A nanobody against an Archaeoglobales Roadblock/LAMTOR2 protein

Let's begin with a lysine. It sits on a helix of our target, a Roadblock/LAMTOR2 domain-containing protein from Archaeoglobales, and offers a binder both a charged tip and a greasy stem. Our binder is a nanobody of 117 residues, numbered sequentially rather than by an antibody scheme. Every structure and outcome here is computed, and none has been confirmed by experiment.

Here is the target: MLSRIYQILSILDDPSLIFIGVFRIDGDPILVRCKDKIILLKIVDWLDGHIKASLDMIVAEELGEIGTKFKDLFVRLVPLSKTLVLVMIANEEMSLYKFEMDISSLRSALS

And here is the starting nanobody: QVQLVESGGGLVQAGDSLRLSCAASGRDLDFFVMGWFRQAPGKERERVASILVEDGTADYADSVKGRFTISRDNAKRTLYLQMNTLKPEDTAVYYCAAKKLGRSYYWGQGTQVTVSS

Here is the predicted structure of the unmutated complex.
């Protein structure tokens, strides 16, 4: 489990992504990487509150994913399994959708 | 199971310096972010400075940029705030805070800083 999560973050370690994280569906972070640490520090409280609210909504409404915007940042939360969610943040919305085949493979491997 | 204890506050004159310390103890001290917050009477608690534990990247509120420096000593598990060129508007209770991502902050008891003209 944990070694595969490290592999996920390594595959998605792309300059266009400010933040990549794998969270448990209940909100616990497992592993995160952040390219723009100053931006992360400025938004960390909002990010935590938003992640928890979004995960609650995903569970309650059985959503396939959630996308949102905070200031100039684009955020995408994608369930990888019943218990794991991928969180991605970027300066450009299209950057969040560059990894669809990787995400699909991860879902298959984690199911 | 986390305890944060601040020290170093006091009464000083405008233009003086102070160094605040925060000792962390307990279990599961692998924090994501640590920081200093302050609360003046009648105001909301505000972030003063924060630091990413992973690599020491720091950010500051605009009101303290260039005057305050946050730093951390991993070996001693201690967080510092060097406060230079203090102003009366810096008067507040200063709180050490630490959190894991997705979790609430742990808070210290606070230390009073009073800056007189």
């Amino acid at each position: 489990m944990l070694s595969r999560i490290y592999q996920i973050l390594s595959i998605l370690d792309d300059p266009s992504l400010i933040f990549i994280g794998v969270f448990r569906i209940d909100g616990d972070p497992i592993l995160v990487r952040c390219k723009d640490k100053i931006i992360l520090l400025k938004i960390v409280d909002w990010l935590d509150g938003h992640i928890k609210a979004s995960l609650d909504m995903i569970v309650a409404e059985e959503l396939g994913e959630i996308g949102t915007k905070f200031k100039d940042l684009f955020v995408r939360l994608v369930p990888l399994s019943k218990t794991l969610v991928l969180v991605m943040i970027a300066n450009e919305e299209m950057s969040l959708y560059k990894f669809e085949m990787d995400i699909s493979s991860l879902r298959s491997a984690l199911s | 199971q986390v305890q944060l204890v601040e020290s170093g506050g006091g009464l000083v004159q405008a233009g003086d310096s102070l160094r605040l310390s925060c000792a962390a103890s307990g279990r599961d001290l692998d924090f994501f972010v640590m920081g200093w917050f302050r609360q003046a009477p009648g105001k909301e608690r505000e972030r003063v400075a924060s630091i990413l534990v992973e690599d020491g990247t720091a950010d500051y509120a605009d009101s303290v940029k260039g005057r305050f420096t946050i730093s951390r000593d991993n070996a001693k598990r201690t967080l510092y705030l060097q406060m230079n060129t203090l102003k009366p508007e810096d008067t507040a209770v200063y709180y050490c805070a630490a959190k894991k991502l997705g979790r609430s902050y742990y808070w210290g008891q606070g230390t009073q800083v009073t800056v007189s003209s």

That lysine is the target's K37, and the nanobody's CDR2 loop forms salt bridges to it through E54 and D55. CDR1 covers target L40, L41 and V44, while CDR3 reaches target D28, D45 and D48. All mutations are in the nanobody, and each mutant is built on and compared with the working design, the best we have so far.

We start with V33I, D55G, T57G and L101F. V33 in CDR1 rests on target L41, D55 pairs with K37, T57 touches K37 and I38, and L101 in CDR3 lies against P29 and V32. When these mutations are modeled, the complex is greatly destabilized. No reliable pose emerges, though two new glycines might loosen CDR2, and neither can form a salt bridge.

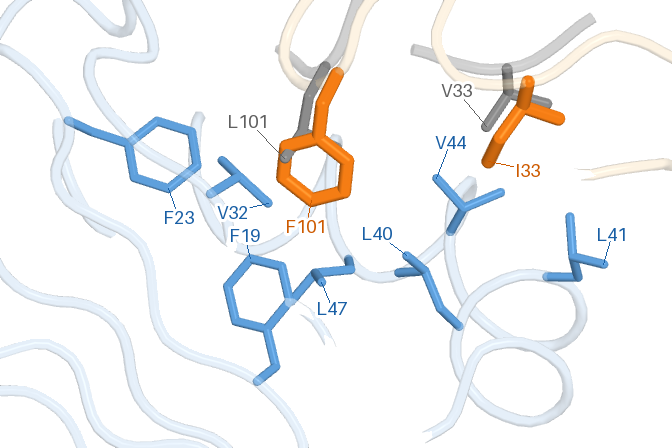
L101F and V33I near target F19, F23, L41 and V44, with old side chains gray, new ones orange and target residues blue. Dashes in these pictures mark polar contacts in a single prediction; only those that persist from model to model count as bonds in the text.

Next come S50Y and L101K. S50 in CDR2 only grazes target L41, and L101 touches target P29 and V32. Carrying this pair, the modeled complex appears less stable than the working design. Its geometry is uncertain, but a charge among those nonpolar neighbors could be costly.

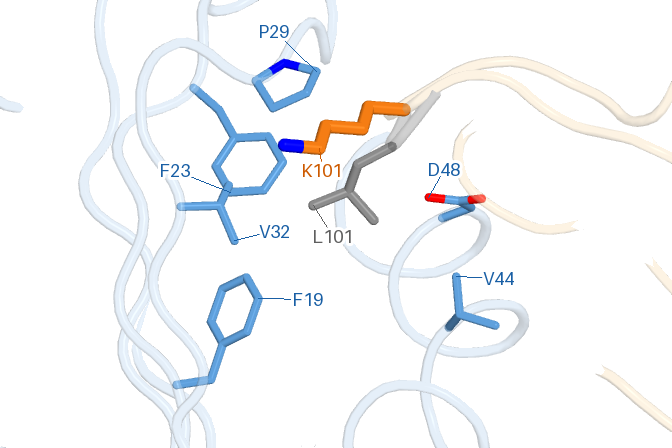
L101K near target F19, F23, P29 and V32.

Now take T57S, K99Y, S104P and Y105K. T57 leans on target K37 and I38. In CDR3, K99 forms a salt bridge with target D48, S104 has no steady partner, and Y105 hydrogen-bonds to target D45. These mutations are predicted to make the nanobody a more potent binder, and this becomes the working design.

Y99 now rests on target P29, K105 takes over the bridge to D48, and P104 brushes D28. S57 still touches target K37, although D55 loses its bridge there. Perhaps moving the lysine preserves a charge pair while freeing position 99 for packing, but no single mutation can take the credit.

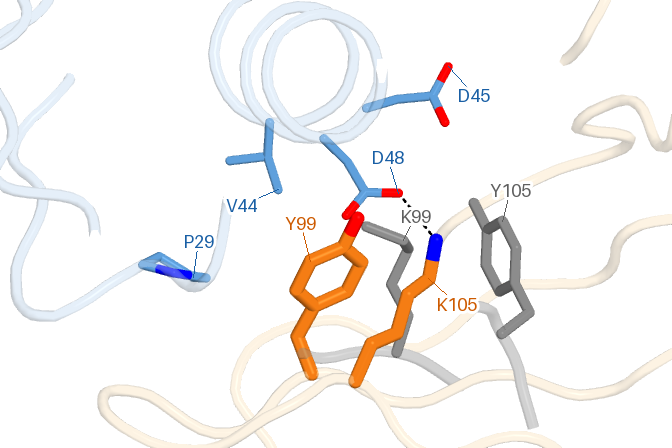
K99Y and Y105K with target P29, V44, D45 and D48.

What about D55S and R103K? At this point D55 just skims target K37, and R103 in CDR3 skims target D28. Following these mutations, the predicted complex is far less stable, with no dependable pose. Such faint contacts don't explain so large a loss.

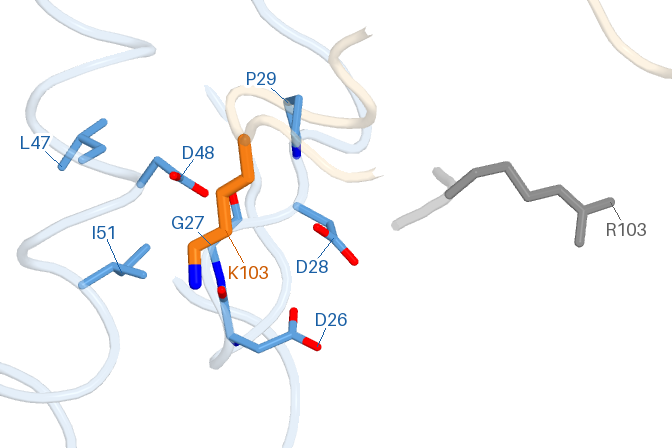
R103K overlaid on the earlier pose, near target D26, D28 and D48.

Consider D59F, Y99F, R103L and P104L. D59 in CDR2 lies against target I38, L41 and K42, forming a salt bridge with that lysine. Y99 touches target P29, while R103 and P104 graze D28. In the prediction, this set appears to impair binding severely. The nanobody can't be placed reliably, and giving up charged side chains near oppositely charged target residues may be part of the reason.

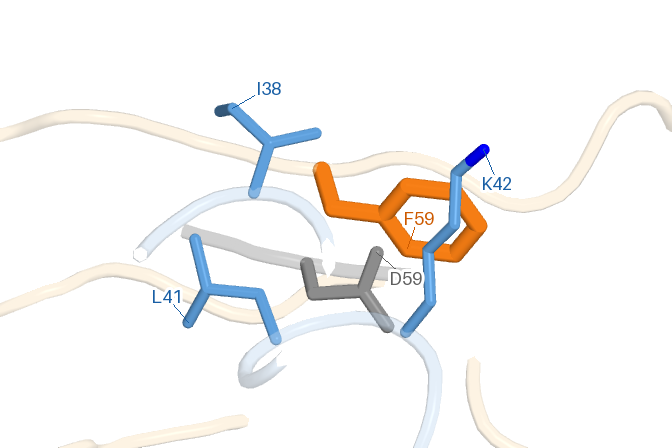
D59F beside target I38, L41 and K42.

The next mutant combines V33I and L101F with two reversions, Y99K and K105Y. V33 contacts target L41, L101 contacts P29 and I30, Y99 sits on P29, and K105 pairs with D48. When we model it, the complex is destabilized.

Yet the contacts look attractive. I33 adds target V44, F101 reaches F19, F23, P29 and V32, K99 and Y105 recover their original partners, and R103 bridges to D28. The nanobody's F32 does lose target V32, but the contacts don't clearly explain the result. A larger side chain can touch more of the target without the design improving.

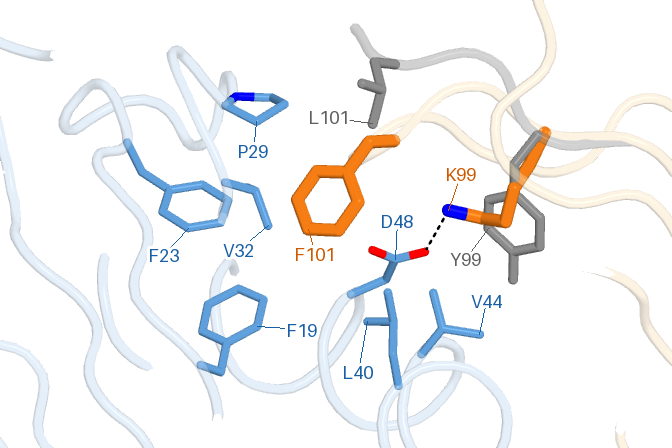
L101F and Y99K near target F19, F23, P29 and D48, with the old binder overlaid on the new pose.

We turn to F32N, L52T, D59N and L101N. F32 in CDR1 covers target P29, V32 and L40, L52 in CDR2 lies along K37, D59 pairs with K42, and L101 touches P29 and I30. With these mutations, the computed complex appears much less stable than the working design. There is no trustworthy pose, but small polar side chains are probably poor covers for nonpolar surface.

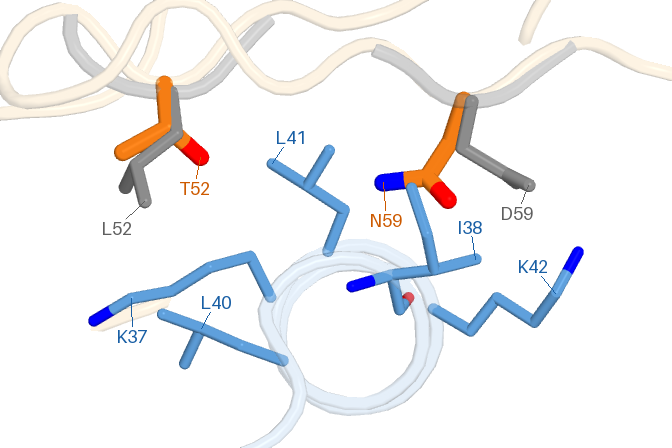
D59N and L52T overlaid on the earlier pose, near target K37, L41 and K42.

Here are S50L, I51F, L52F and Y99H. S50 and I51 hardly reach target L41, L52 rests on K37, and Y99 on P29. The mutations render the nanobody far less potent in predicted binding, and its placement is unresolved. Three bulkier residues in a row might distort CDR2, though the histidine could also contribute.

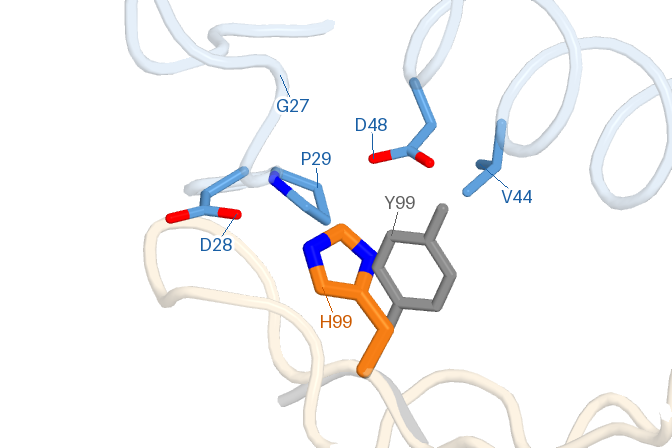
Y99H overlaid on the earlier pose, near target P29, V44 and D48.

Now we try D55S, D59P, L101A and R103G. D55 and R103 lightly touch target K37 and D28, D59 bridges to K42, and L101 meets P29 and I30. After these changes, the modeled complex is much less stable and has no convincing pose. Plausibly, the shorter side chains give up contact while proline and glycine disturb the backbone.

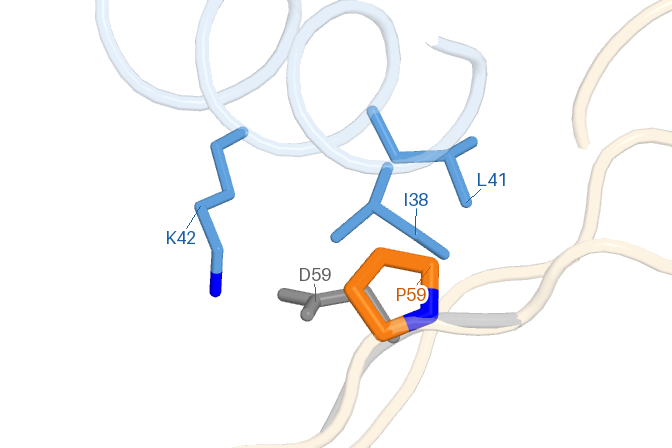
D59P overlaid on the earlier pose, beside target I38, L41 and K42.

S50I and R103Y change two residues on the fringes of target L41 and D28, respectively. Together they appear to weaken predicted binding greatly. We get no reliable structure, and the old contacts offer little explanation.

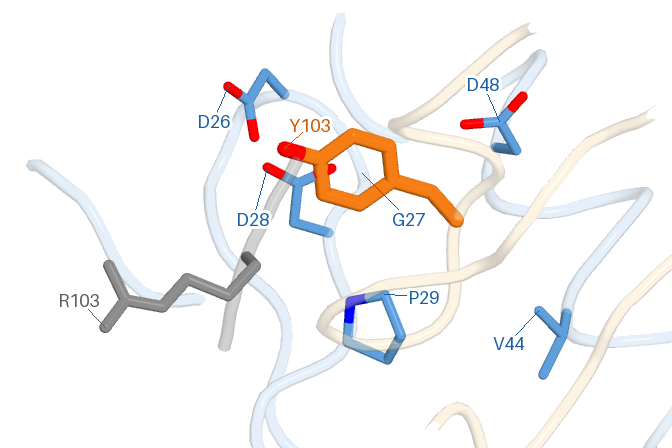
R103Y overlaid on the earlier pose, near target D26, D28 and P29.

D55K and A58H both lie in CDR2, where D55 skims target K37 and A58 skims target I38 and L41. When the pair is modeled, the complex is strongly destabilized. The pose is uncertain, so repulsion between the new lysine and target K37 is only a reasonable guess.

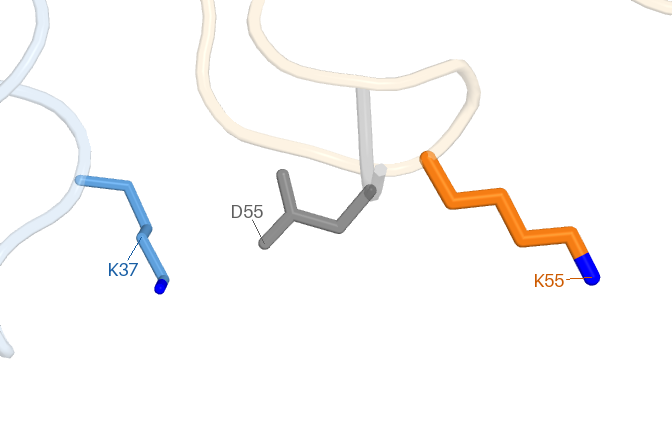
D55K overlaid on the earlier pose, beside target K37.

Back in CDR3, we have Y99L and P104S. Y99 rests on target P29, and P104 brushes target D28. Carrying these mutations, the predicted complex appears far more stable, and this mutant becomes the working design.

The nanobody shifts. L99 lies against target V44 and D48, and S104 grazes K52. F32 and V33 both gain target V44, and D55 regains its bridge to K37. L101 leaves target P29 and now sits among F19, F23, L47, D48 and I51. A smaller side chain at 99 and a backbone freed from proline may let the loop settle against the helix, though we can't separate the two effects.

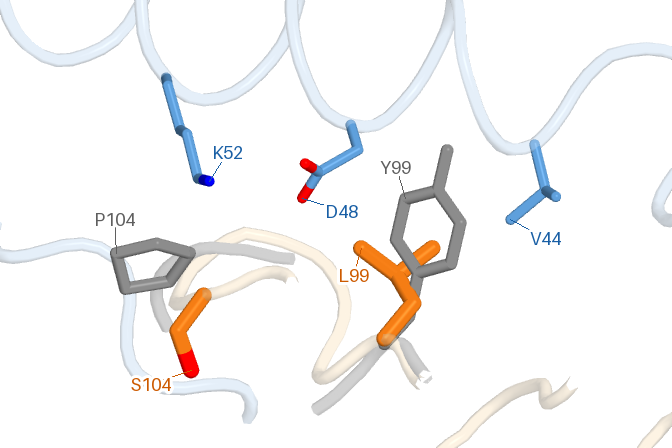
Y99L and P104S near target V44, D48 and K52, with the old binder overlaid on the new pose.

From here we try D55M and L101I. D55 pairs with target K37, and L101 occupies that largely hydrophobic pocket. These mutations are predicted to leave the nanobody a far less potent binder. The pose moves, and M55 touches target V32 and K37, but the salt bridges to K37 from both positions 54 and 55 are gone. I101 keeps target F23, D48 and I51 while losing F19 and L47. Lost charge pairing, isoleucine's different branching, or both could be responsible.

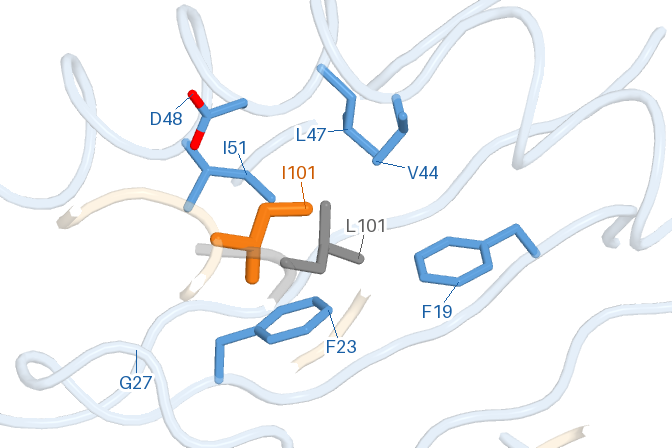
L101I among target F19, F23, L47 and I51.

Take F32L, V33W, L101H and G102V. F32 and V33 between them cover target V32, L40, L41 and V44, L101 sits in its pocket, and G102 makes a backbone hydrogen bond with target D48. Following these mutations, the computed complex is far less stable. Without a dependable pose, we can only suspect crowding by tryptophan or valine, or a histidine too polar for the pocket.

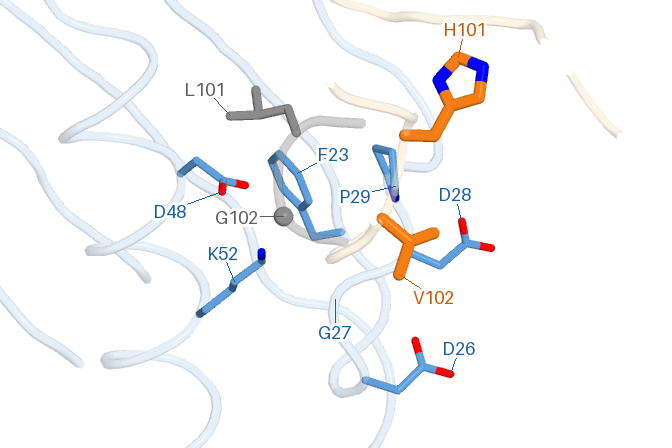
L101H and G102V overlaid on the earlier pose, near target F23, D28 and D48.

Then there are L99S and G102P. L99 contacts target V44 and D48, and G102 hydrogen-bonds to that same aspartate. The pair appears to impair modeled binding severely, leaving the pose unsettled. Serine offers less nonpolar surface, and proline restricts the backbone and has no amide hydrogen, so either might disrupt the loop's fit.

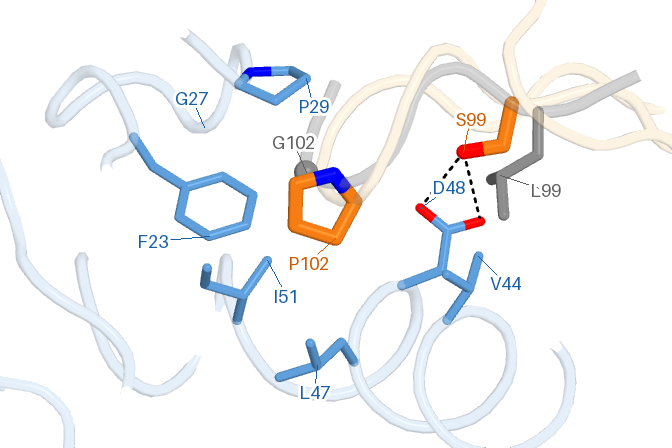
G102P and L99S near target F23, V44, L47 and D48.

Now consider L52R and R103Q. L52 lies along target K37, while R103 has a salt bridge with target D28 and a backbone hydrogen bond with K52. When these are modeled, the complex is greatly destabilized, and no clear pose emerges. Putting a positive charge near target K37 and removing one near D28 could both be unfavorable.

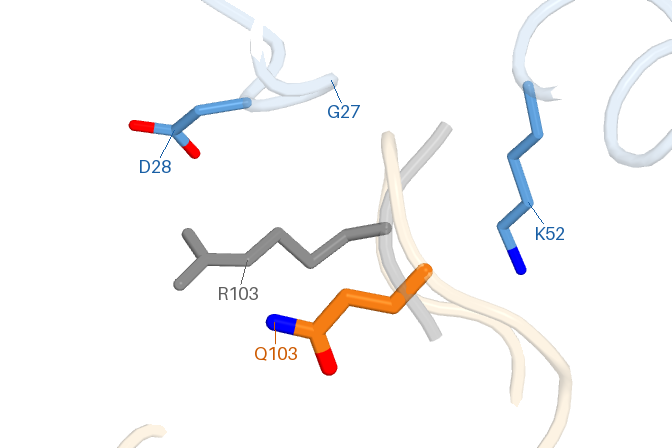
R103Q overlaid on the earlier pose, near target G27, D28 and K52.

So the best design is the one reached with Y99L and P104S. It differs from the start by T57S, K99L and Y105K, since position 104 has returned to serine. It is predicted to bind far better than the starting nanobody, with moderate confidence in the modeled interface.

Here is its sequence: QVQLVESGGGLVQAGDSLRLSCAASGRDLDFFVMGWFRQAPGKERERVASILVEDGSADYADSVKGRFTISRDNAKRTLYLQMNTLKPEDTAVYYCAALKLGRSKYWGQGTQVTVSS

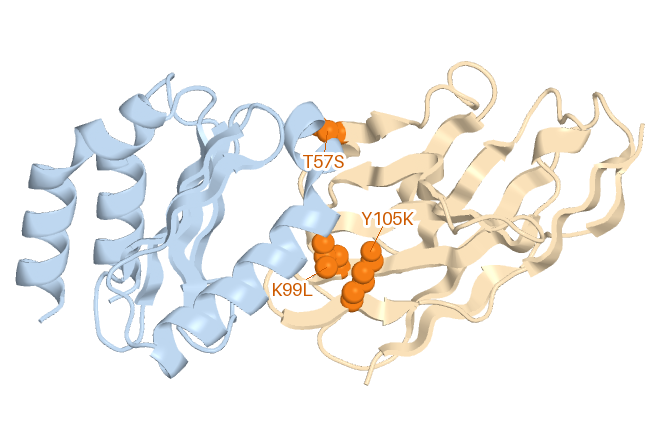
The whole final complex, with the target pale blue, the binder pale orange and the side chains that differ from the start as orange spheres.

What does this target want from a binder? The predictions favor a hydrophobic center: phenylalanine at 32, valine at 33 and leucine at 99 gathered around target V44, and leucine at 101 reaching target F19, F23, L47 and I51. Glycine at 102 supplies a backbone hydrogen bond with target D48.

Around that center, they favor complementary charges. The nanobody's E54 and D55 pair with target K37, with L52 and S57 alongside, and D59 pairs with target K42. On the acidic side, the nanobody's R103 meets target D28, and K105 ends up paired with target D45.

The predictions disfavor stripping those charges, adding positive charge near target K37, crowding CDR2, putting polar residues in the hydrophobic center, and replacing the glycine at 102. Because every mutant carries several mutations, these preferences are inferred from combinations. Together they point to moderately sized nonpolar side chains against the helix, with acids facing its lysines K37 and K42 and bases facing the target's aspartates.